# Nanobody side chains at the Cas2 interface

The target is the CRISPR-associated protein Cas2 from Bacillaceae.

Target sequence: MEKLKSYLISYDLIGPNRDYDSVTEKIKSYGTWARPLESVWIIKSDDSATTIRDNVFSVMDSNDKLIVTGLTGEAAWQNLSPKLSEWLKENL

Starting nanobody, numbered sequentially along the chain: QVQLVESGGALVQPGGSLRLSCAASGFTISGYSARWYRQAPGKEREWVAGMNGLYGELSYEDSVKGRFTISRDDARNTVYLQMNSLKPEDTAVYYCNVQRRYSYWGQGTQVTVSS

Folding the sequences together gives this model.
């Protein structure tokens, strides 16, 4: 049993492949994920930010942009679905 | 006390089917993400299938797509993995994982696919 950390993942695909499907599949493999915005994800993981970055970047082009940052739990949002809002309250 | 117990592992012939169960006790799995992993001897544990707890979306590793199906029965507090068209390379210990704020693992169940 391990307490999971919360991470935000966001990216810009710039290179010629722009393989959004591969990036999406890699992030979804973490199991506990939410997608509040088109290129913004929140996941729960016991991996480090560095490990998550390396894993996600492995399917990206060398000039793509990626950030992975830990979340402290304080958050606010507007116009997200009720289901996602409840998830955020429970998981952040 | 929180517990996950896998069952259903067996010796089967290639082309056969098995259904693995992962029964949870001490908490309710509704709203949790569920995942199955497997580990063959001498190999790292690998992800096989997942169900997202928020959206309910199913996902599968490429080598099992079309053959394996993850599902969850909230009334029975149990996660399943239906495995069809089994191949020798599916031989492994299969582990159930459920997660939300915490991650819980079962002890594993052995699946052996051999003629």
């Amino acid at each position: 049993m391990e307490k999971l950390k919360s991470y935000l993942i966001s990216y810009d695909l710039i290179g010629p492949n722009r393989d959004y499907d591969s990036v999406t599949e890699k992030i979804k493999s973490y199991g506990t994920w939410a997608r509040p915005l088109e290129s913004v994800w929140i996941i729960k993981s016991d991996d480090s930010a560095t490990t998550i970055r390396d894993n996600v970047f492995s399917v990206m082009d060398s000039n793509d942009k990626l950030i992975v940052t830990g979340l402290t739990g304080e958050a606010a949002w507007q116009n997200l679905s009720p289901k996602l809002s409840e998830w955020l309250k429970e998981n952040l | 006390q929180v517990q996950l117990v896998e069952s259903g592992g067996a010796l089967v012939q290639p082309g056969g089917s098995l259904r693995l169960s992962c029964a949870a006790s001490g908490f309710t799995i509704s709203g949790y993400s569920a995942r199955w992993y497997r580990q063959a001897p001498g190999k790292e544990r690998e992800w096989v299938a997942g169900m997202n707890g928020l959206y309910g979306e199913l996902s599968y590793e490429d080598s099992v797509k079309g053959r394996f199906t993850i599902s969850r029965d909230d009334a029975r507090n149990t996660v399943y993995l239906q495995m069809n068209s089994l191949k020798p390379e599916d031989t492994a210990v299969y582990y159930c994982n459920v997660q939300r704020r915490y991650s819980y693992w079962g002890q594993g169940t052995q699946v052996t696919v051999s003629s």

Every structure and binding outcome described here is a computational prediction, not a measurement.

## CDR2 and the neighboring loops

Swapping nanobody Asn52 to Thr and Tyr55 to Met, both in CDR2, is predicted to impair binding severely. In the starting design, Asn52 hydrogen-bonds to the backbone of target Gly31 and Trp33, while Tyr55 lies against the strand residues Trp33 and Ala34 and bonds to the target's Arg35 backbone. The mutant cannot be placed reliably, and the effects of its swaps cannot be separated.

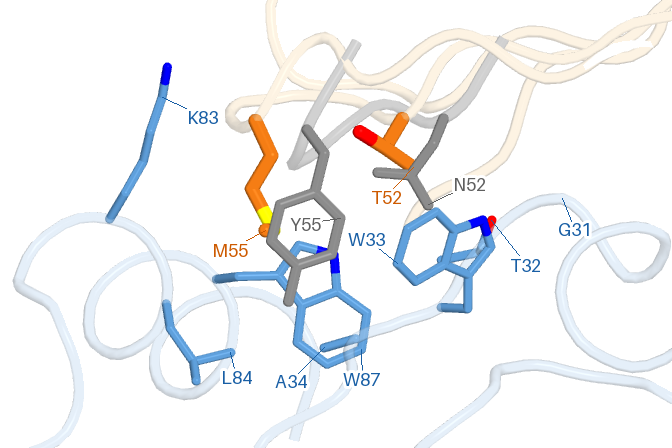
Asn52 to Thr and Tyr55 to Met near target Gly31, Trp33 and Ala34, with old side chains gray, new ones orange and target residues blue. Dashes in these pictures mark polar contacts in a single prediction; the text goes by what most predictions agree on, which may be fewer bonds.

With nanobody Leu54 changed to Val, the modelled interaction gets weaker. Leu54 fits against target Ala34 and the helical residues Lys83, Leu84 and Trp87. Valine is shorter and branches next to the backbone, so it may sit poorly in this loop, although the mutant's position is too uncertain to tell.

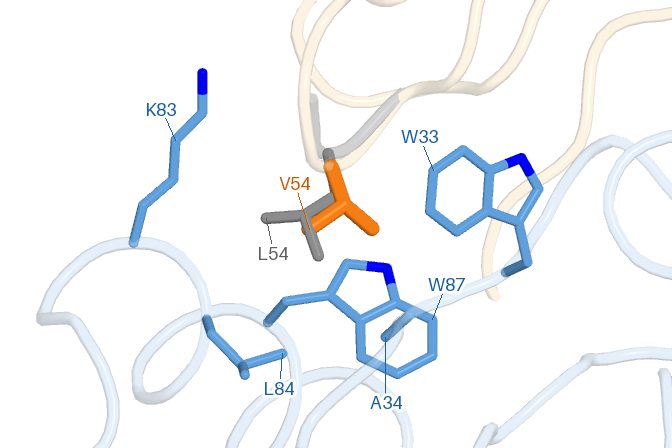
Leu54 to Val beside target Ala34, Lys83, Leu84 and Trp87.

A mutant combining Ser33 to Leu in CDR1, Leu54 to Glu in CDR2 and Ser103 to Tyr in CDR3 is strongly disfavored by the calculation. Ser33 hydrogen-bonds to target Gly31 and Thr32, and Ser103 pairs with the backbone of target Glu2. No dependable complex emerges. Losing the Ser33 hydroxyl, putting a charge near target Trp87 or adding bulk could each contribute.

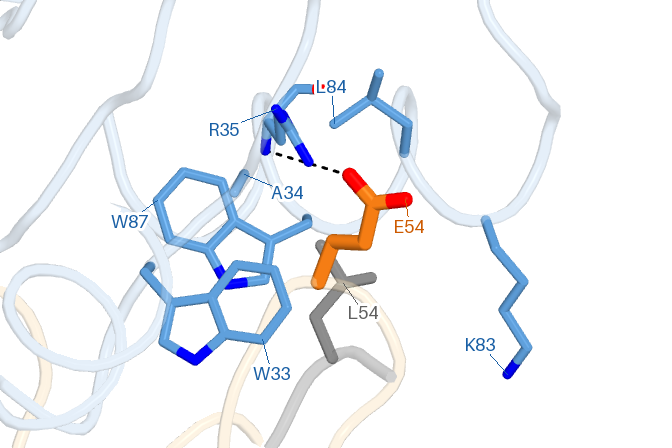
Leu54 to Glu among target Ala34, Lys83, Leu84 and Trp87.

Changing nanobody Asn52 to Leu, Tyr55 to Leu and Ser103 to Asn is predicted to be highly deleterious. The leucine side chains cannot supply the hydrogen bonds that Asn52 and Tyr55 make to the target backbone, and Asn adds bulk where Ser103 meets target Leu4. The binding geometry is unresolved, and no single swap can be blamed.

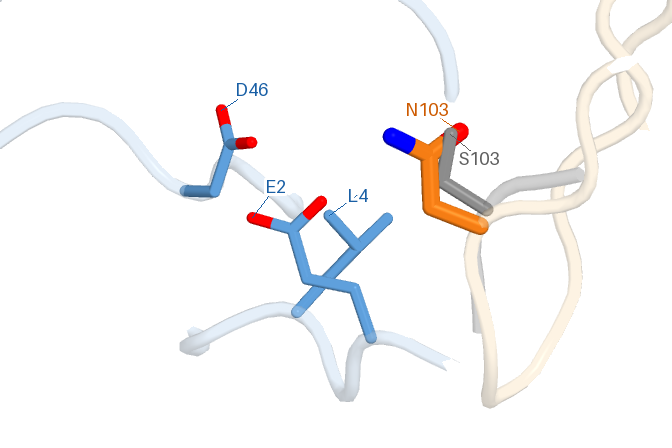
Ser103 to Asn near target Glu2, Leu4 and Asp46.

The single swap of nanobody Tyr55 to Arg makes the modelled interaction much weaker. Tyrosine offers a flat ring to target Trp33 and Ala34, whereas arginine brings a flexible, positively charged chain close to target Arg35. The calculation finds no convincing arrangement, so the need for a ring here is an inference from the old contacts.

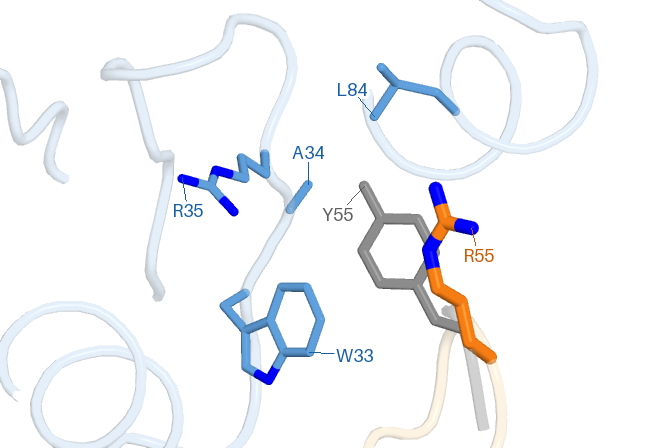
Tyr55 to Arg beside target Trp33, Ala34, Arg35 and Leu84.

Nanobody Leu54 to Asn is predicted to improve binding. Asn54 keeps contact with target Trp87 and hydrogen-bonds to Asn91, giving up Ala34, Lys83 and Leu84. Nanobody Tyr55 now reaches Lys83 and Trp87, and framework Trp47 meets target Glu25, although Asn52 and Tyr55 each lose a bond to the target backbone. The gain may reflect both the new polar contact and a resettling of CDR2. This mutant becomes the running best.

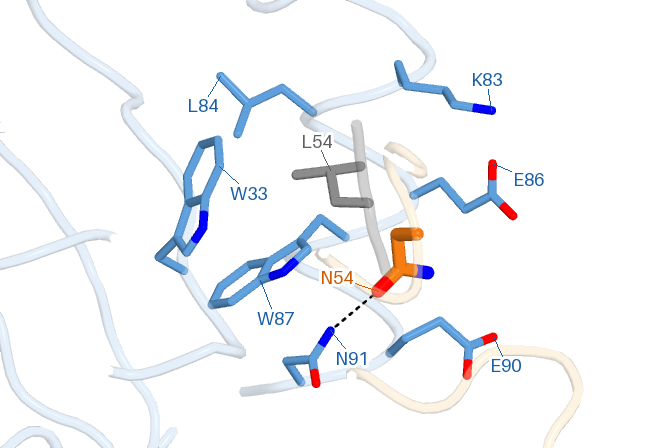
Leu54 to Asn near target Lys83, Trp87 and Asn91.

## CDR3, CDR1 and the target's N-terminal region

The calculation favors Arg101 to Asp in CDR3. Arg101 places its positive charge close to target Lys44, and Asp101 turns that likely repulsion into a salt bridge. It also touches target Lys3 and preserves the backbone pairing with Leu4. Charge complementarity is the simplest explanation, and Asp101 joins Asn54 in the running best.

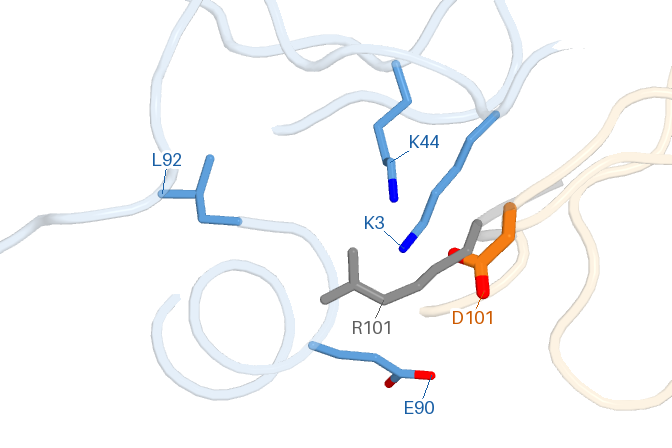
Arg101 to Asp near target Lys3, Lys44 and Glu90.

Together, nanobody Ser33 to Gln, Tyr55 to Trp and Asp101 to Tyr are predicted to impair binding greatly. Ser33 sits close against target Gly31 and Thr32, and Tyr55 now lies between the target's strand and helix, so larger residues may crowd either site. Tyr101 also removes the charge that pairs with Lys44. Without a trustworthy model of the complex, these causes remain entangled.

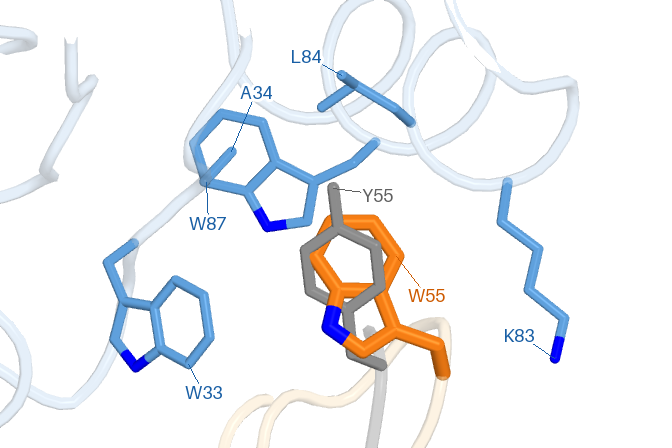
Tyr55 to Trp among target Trp33, Ala34, Lys83, Leu84 and Trp87.

Nanobody Arg35 to Leu, in CDR1, is predicted to be neutral. The arginine hydrogen-bonds to the backbone of target Ser29 and rests against Tyr30 and Gly31, while leucine retains only the Gly31 contact. The arginine's additional contacts thus seem to give little net benefit. The running best is unchanged.

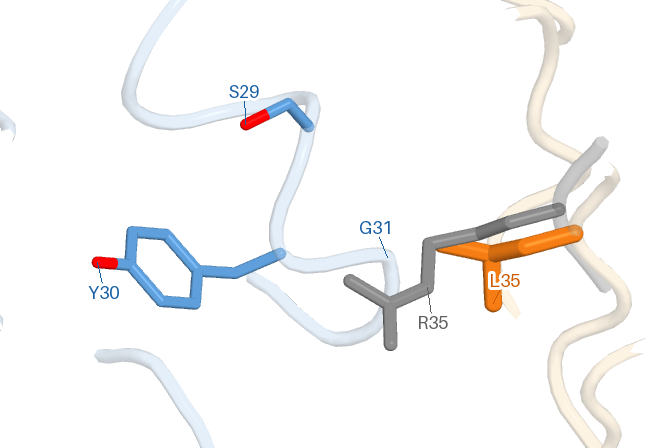
Nanobody Arg35 to Leu beside target Ser29, Tyr30 and Gly31.

When Gln99 changes to Leu and Arg100 to Lys in CDR3, the modelled interaction gets stronger. Leu99 gives up a hydrogen bond to the backbone of target Tyr30 but lies against Leu4 and Gly31. Lys100 only grazes target Leu4, and the salt bridge from Arg100 to Glu90 disappears. Added nonpolar contact may help, but the contacts do not clearly explain the gain or assign it to either swap. Both enter the running best.

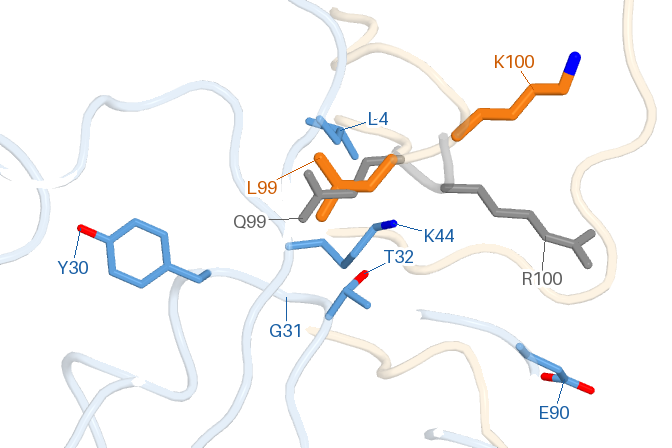
Gln99 to Leu and Arg100 to Lys near target Leu4, Tyr30, Gly31 and Glu90.

## The target strand and adjacent helices

The combination of nanobody Arg35 to Leu, Asn54 to His and Leu99 to Gln is predicted to be beneficial. His54 extends the contact with target Trp87 to Lys83 and Glu86 and hydrogen-bonds to the Lys83 backbone. The restored Gln99 bonds to the backbone of target Tyr30 and to both the backbone and side chain of Thr32. Leu35 again touches only Gly31. Its earlier neutrality points toward the other swaps, but neither is isolated. The running best takes all three.

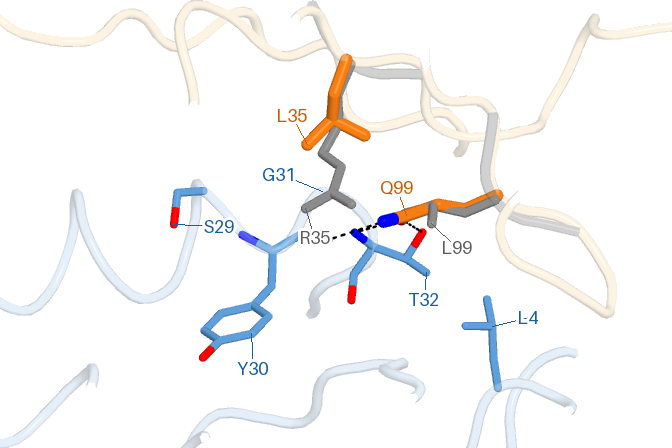
Nanobody Leu99 to Gln and Arg35 to Leu beside target Leu4, Tyr30, Gly31 and Thr32.

Replacing nanobody Asn52 with Asp is strongly disfavored by the calculation. Asn52 rests against target Trp33 and hydrogen-bonds to its backbone. Aspartate has nearly the same shape but lacks a side-chain donor and carries a charge that is costly to shield from water. Either difference could matter, though the mutant yields no credible docking to inspect.

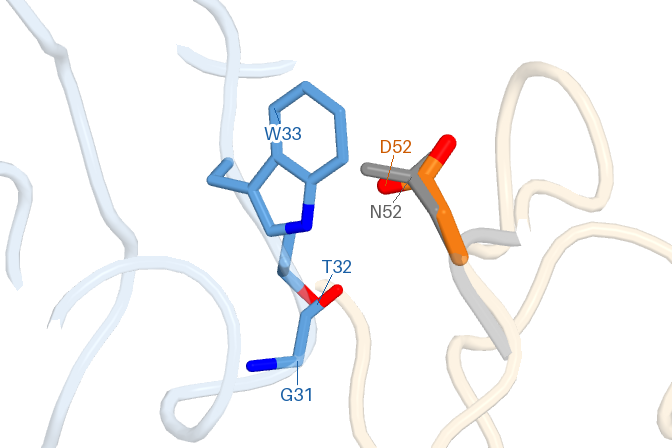
Asn52 to Asp, laid onto the earlier design's pose, near target Gly31, Thr32 and Trp33.

Nanobody Gln99 to Asp is predicted to be severely deleterious. The glutamine touches target Leu4 and reaches Tyr30 and Thr32 with its amide. Aspartate is shorter and would put a negative charge near backbone carbonyls. Since uncharged Leu is accommodated here, the charge may matter more than the lost hydrogen bonds, but the mutant's placement is uncertain.

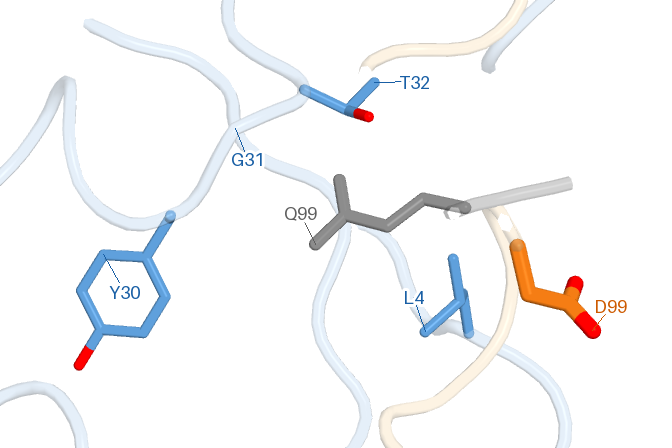
Gln99 to Asp, laid onto the earlier design's pose, near target Leu4, Tyr30 and Thr32.

## CDR3 and the N-terminal loop

The modelled interaction weakens with Lys100 to Arg, Asp101 to Tyr and Tyr102 to Arg in CDR3. Arg100 regains the salt bridge to target Glu90, and Tyr101 touches Glu90 while keeping the backbone pairing with Leu4. Where Tyr102 covers target Met1, Glu2 and Lys3, Arg102 loses Glu2, and Gln99 drops its bond to the Thr32 backbone. The added positive charge may suit this lysine-bearing region poorly, although no swap is isolated.

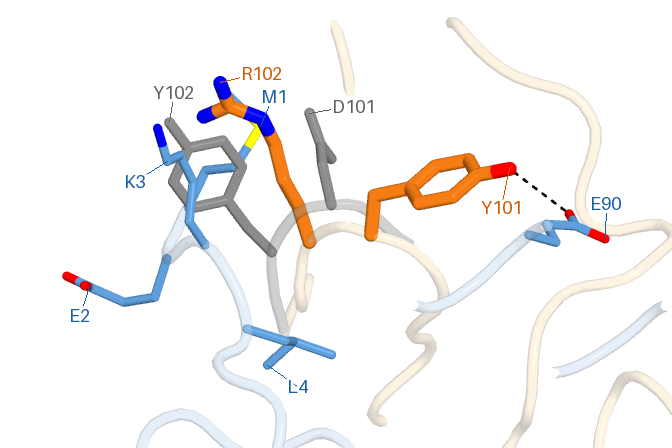
Asp101 to Tyr and Tyr102 to Arg near target Met1, Glu2, Lys3, Leu4 and Glu90.

## Contacts around target Trp33 and Thr32

Glu57 to Lys, in CDR2, is predicted to impair binding sharply. Glu57 forms a salt bridge with target Lys28 and leans against Trp33. The calculation cannot settle on a complex for the mutant, but replacing that attraction with repulsion between lysines is a likely cause.

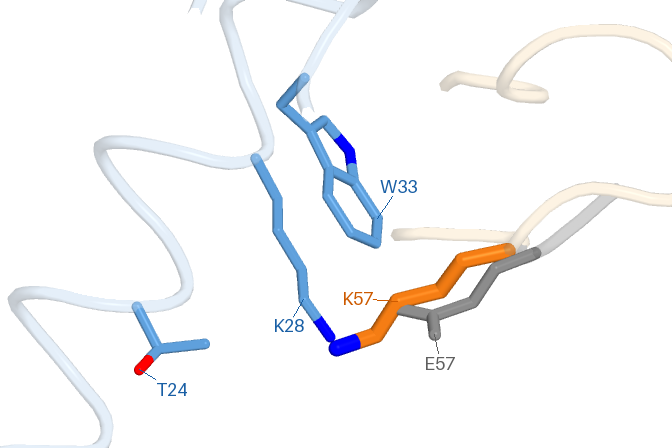
Glu57 to Lys, laid onto the earlier design's pose, near target Thr24, Lys28 and Trp33.

The calculation disfavors nanobody Gln99 to His. Histidine preserves the contact with target Leu4 and the hydrogen bonds to the Tyr30 backbone and Thr32 side chain, but loses the bond to the Thr32 backbone. Framework Glu61 also comes close to the like-charged target Glu25. The rigid ring may fit less easily than the flexible chain of Gln or Leu.

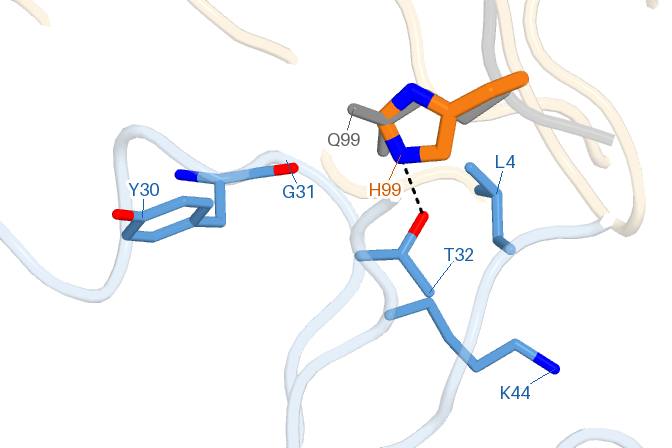
Gln99 to His beside target Leu4, Tyr30 and Thr32.

With nanobody Asn52 changed to Thr, Tyr55 to His and Asp101 to Tyr, the modelled interaction becomes far weaker. Thr52 keeps its hold on target Trp33 and adds hydrogen bonds to Gly31 and Trp87, while Tyr101 retains the backbone pairing with Leu4. However, His55 loses target Ala34, His54 loses Lys83, and Ser33 fits less closely against Gly31. A shift in CDR2 may contribute, but these mixed changes do not explain so large a penalty.

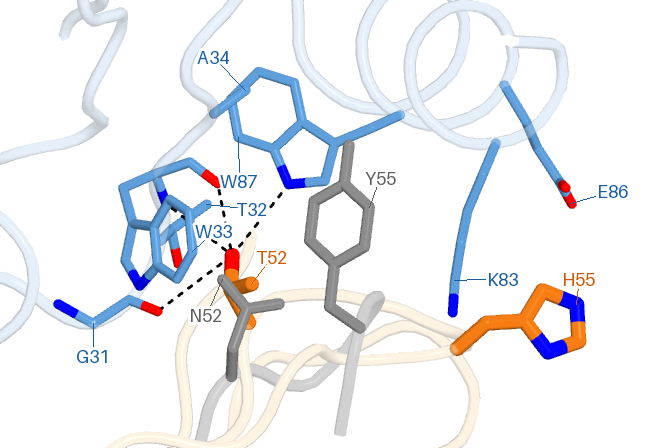
Asn52 to Thr and Tyr55 to His near target Gly31, Trp33, Ala34, Lys83 and Trp87.

## The resulting interface

The best design overall differs from the start by Arg35 to Leu, Leu54 to His, Arg100 to Lys and Arg101 to Asp. It is predicted to bind far better than the starting nanobody, and its interface is modelled with confidence.

Final sequence: QVQLVESGGALVQPGGSLRLSCAASGFTISGYSALWYRQAPGKEREWVAGMNGHYGELSYEDSVKGRFTISRDDARNTVYLQMNSLKPEDTAVYYCNVQKDYSYWGQGTQVTVSS

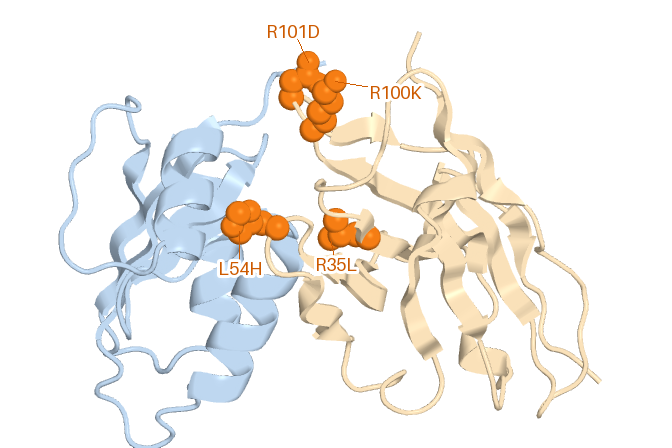
The whole final complex, with the target pale blue, the nanobody pale orange and the side chains that differ from the start as orange spheres.

Along the target's Gly31 to Ala34 stretch, the predictions favor uncharged side chains that hydrogen-bond to the exposed backbone, supplied by nanobody Asn52 and Gln99. Leu at 99 is also accommodated, and small Ser33 fits here too, though it is never changed alone. Nanobody Tyr55 spans target Ala34 and Lys83, and every mutant replacing it fares much worse, with only Arg tested singly. Position 54 appears to suit a polar residue that can also lie against target Trp87: Asn on its own evidence, or His in combination.

The calculations also favor acidic residues near the target's lysines. Nanobody Glu57 pairs with Lys28, and Asp101 is preferred to Arg near Lys44, although that salt bridge is absent from the final model. CDR3 holds the target's N-terminal loop through backbone pairing at 101 and the rings of Tyr102 and Tyr104. The contacts of nanobody Arg35 and the salt bridge to target Glu90 appear dispensable.

The predictions argue against Asp at nanobody positions 52 or 99, His at 99, Val at 54, and positive charge at 55, 57 or 101.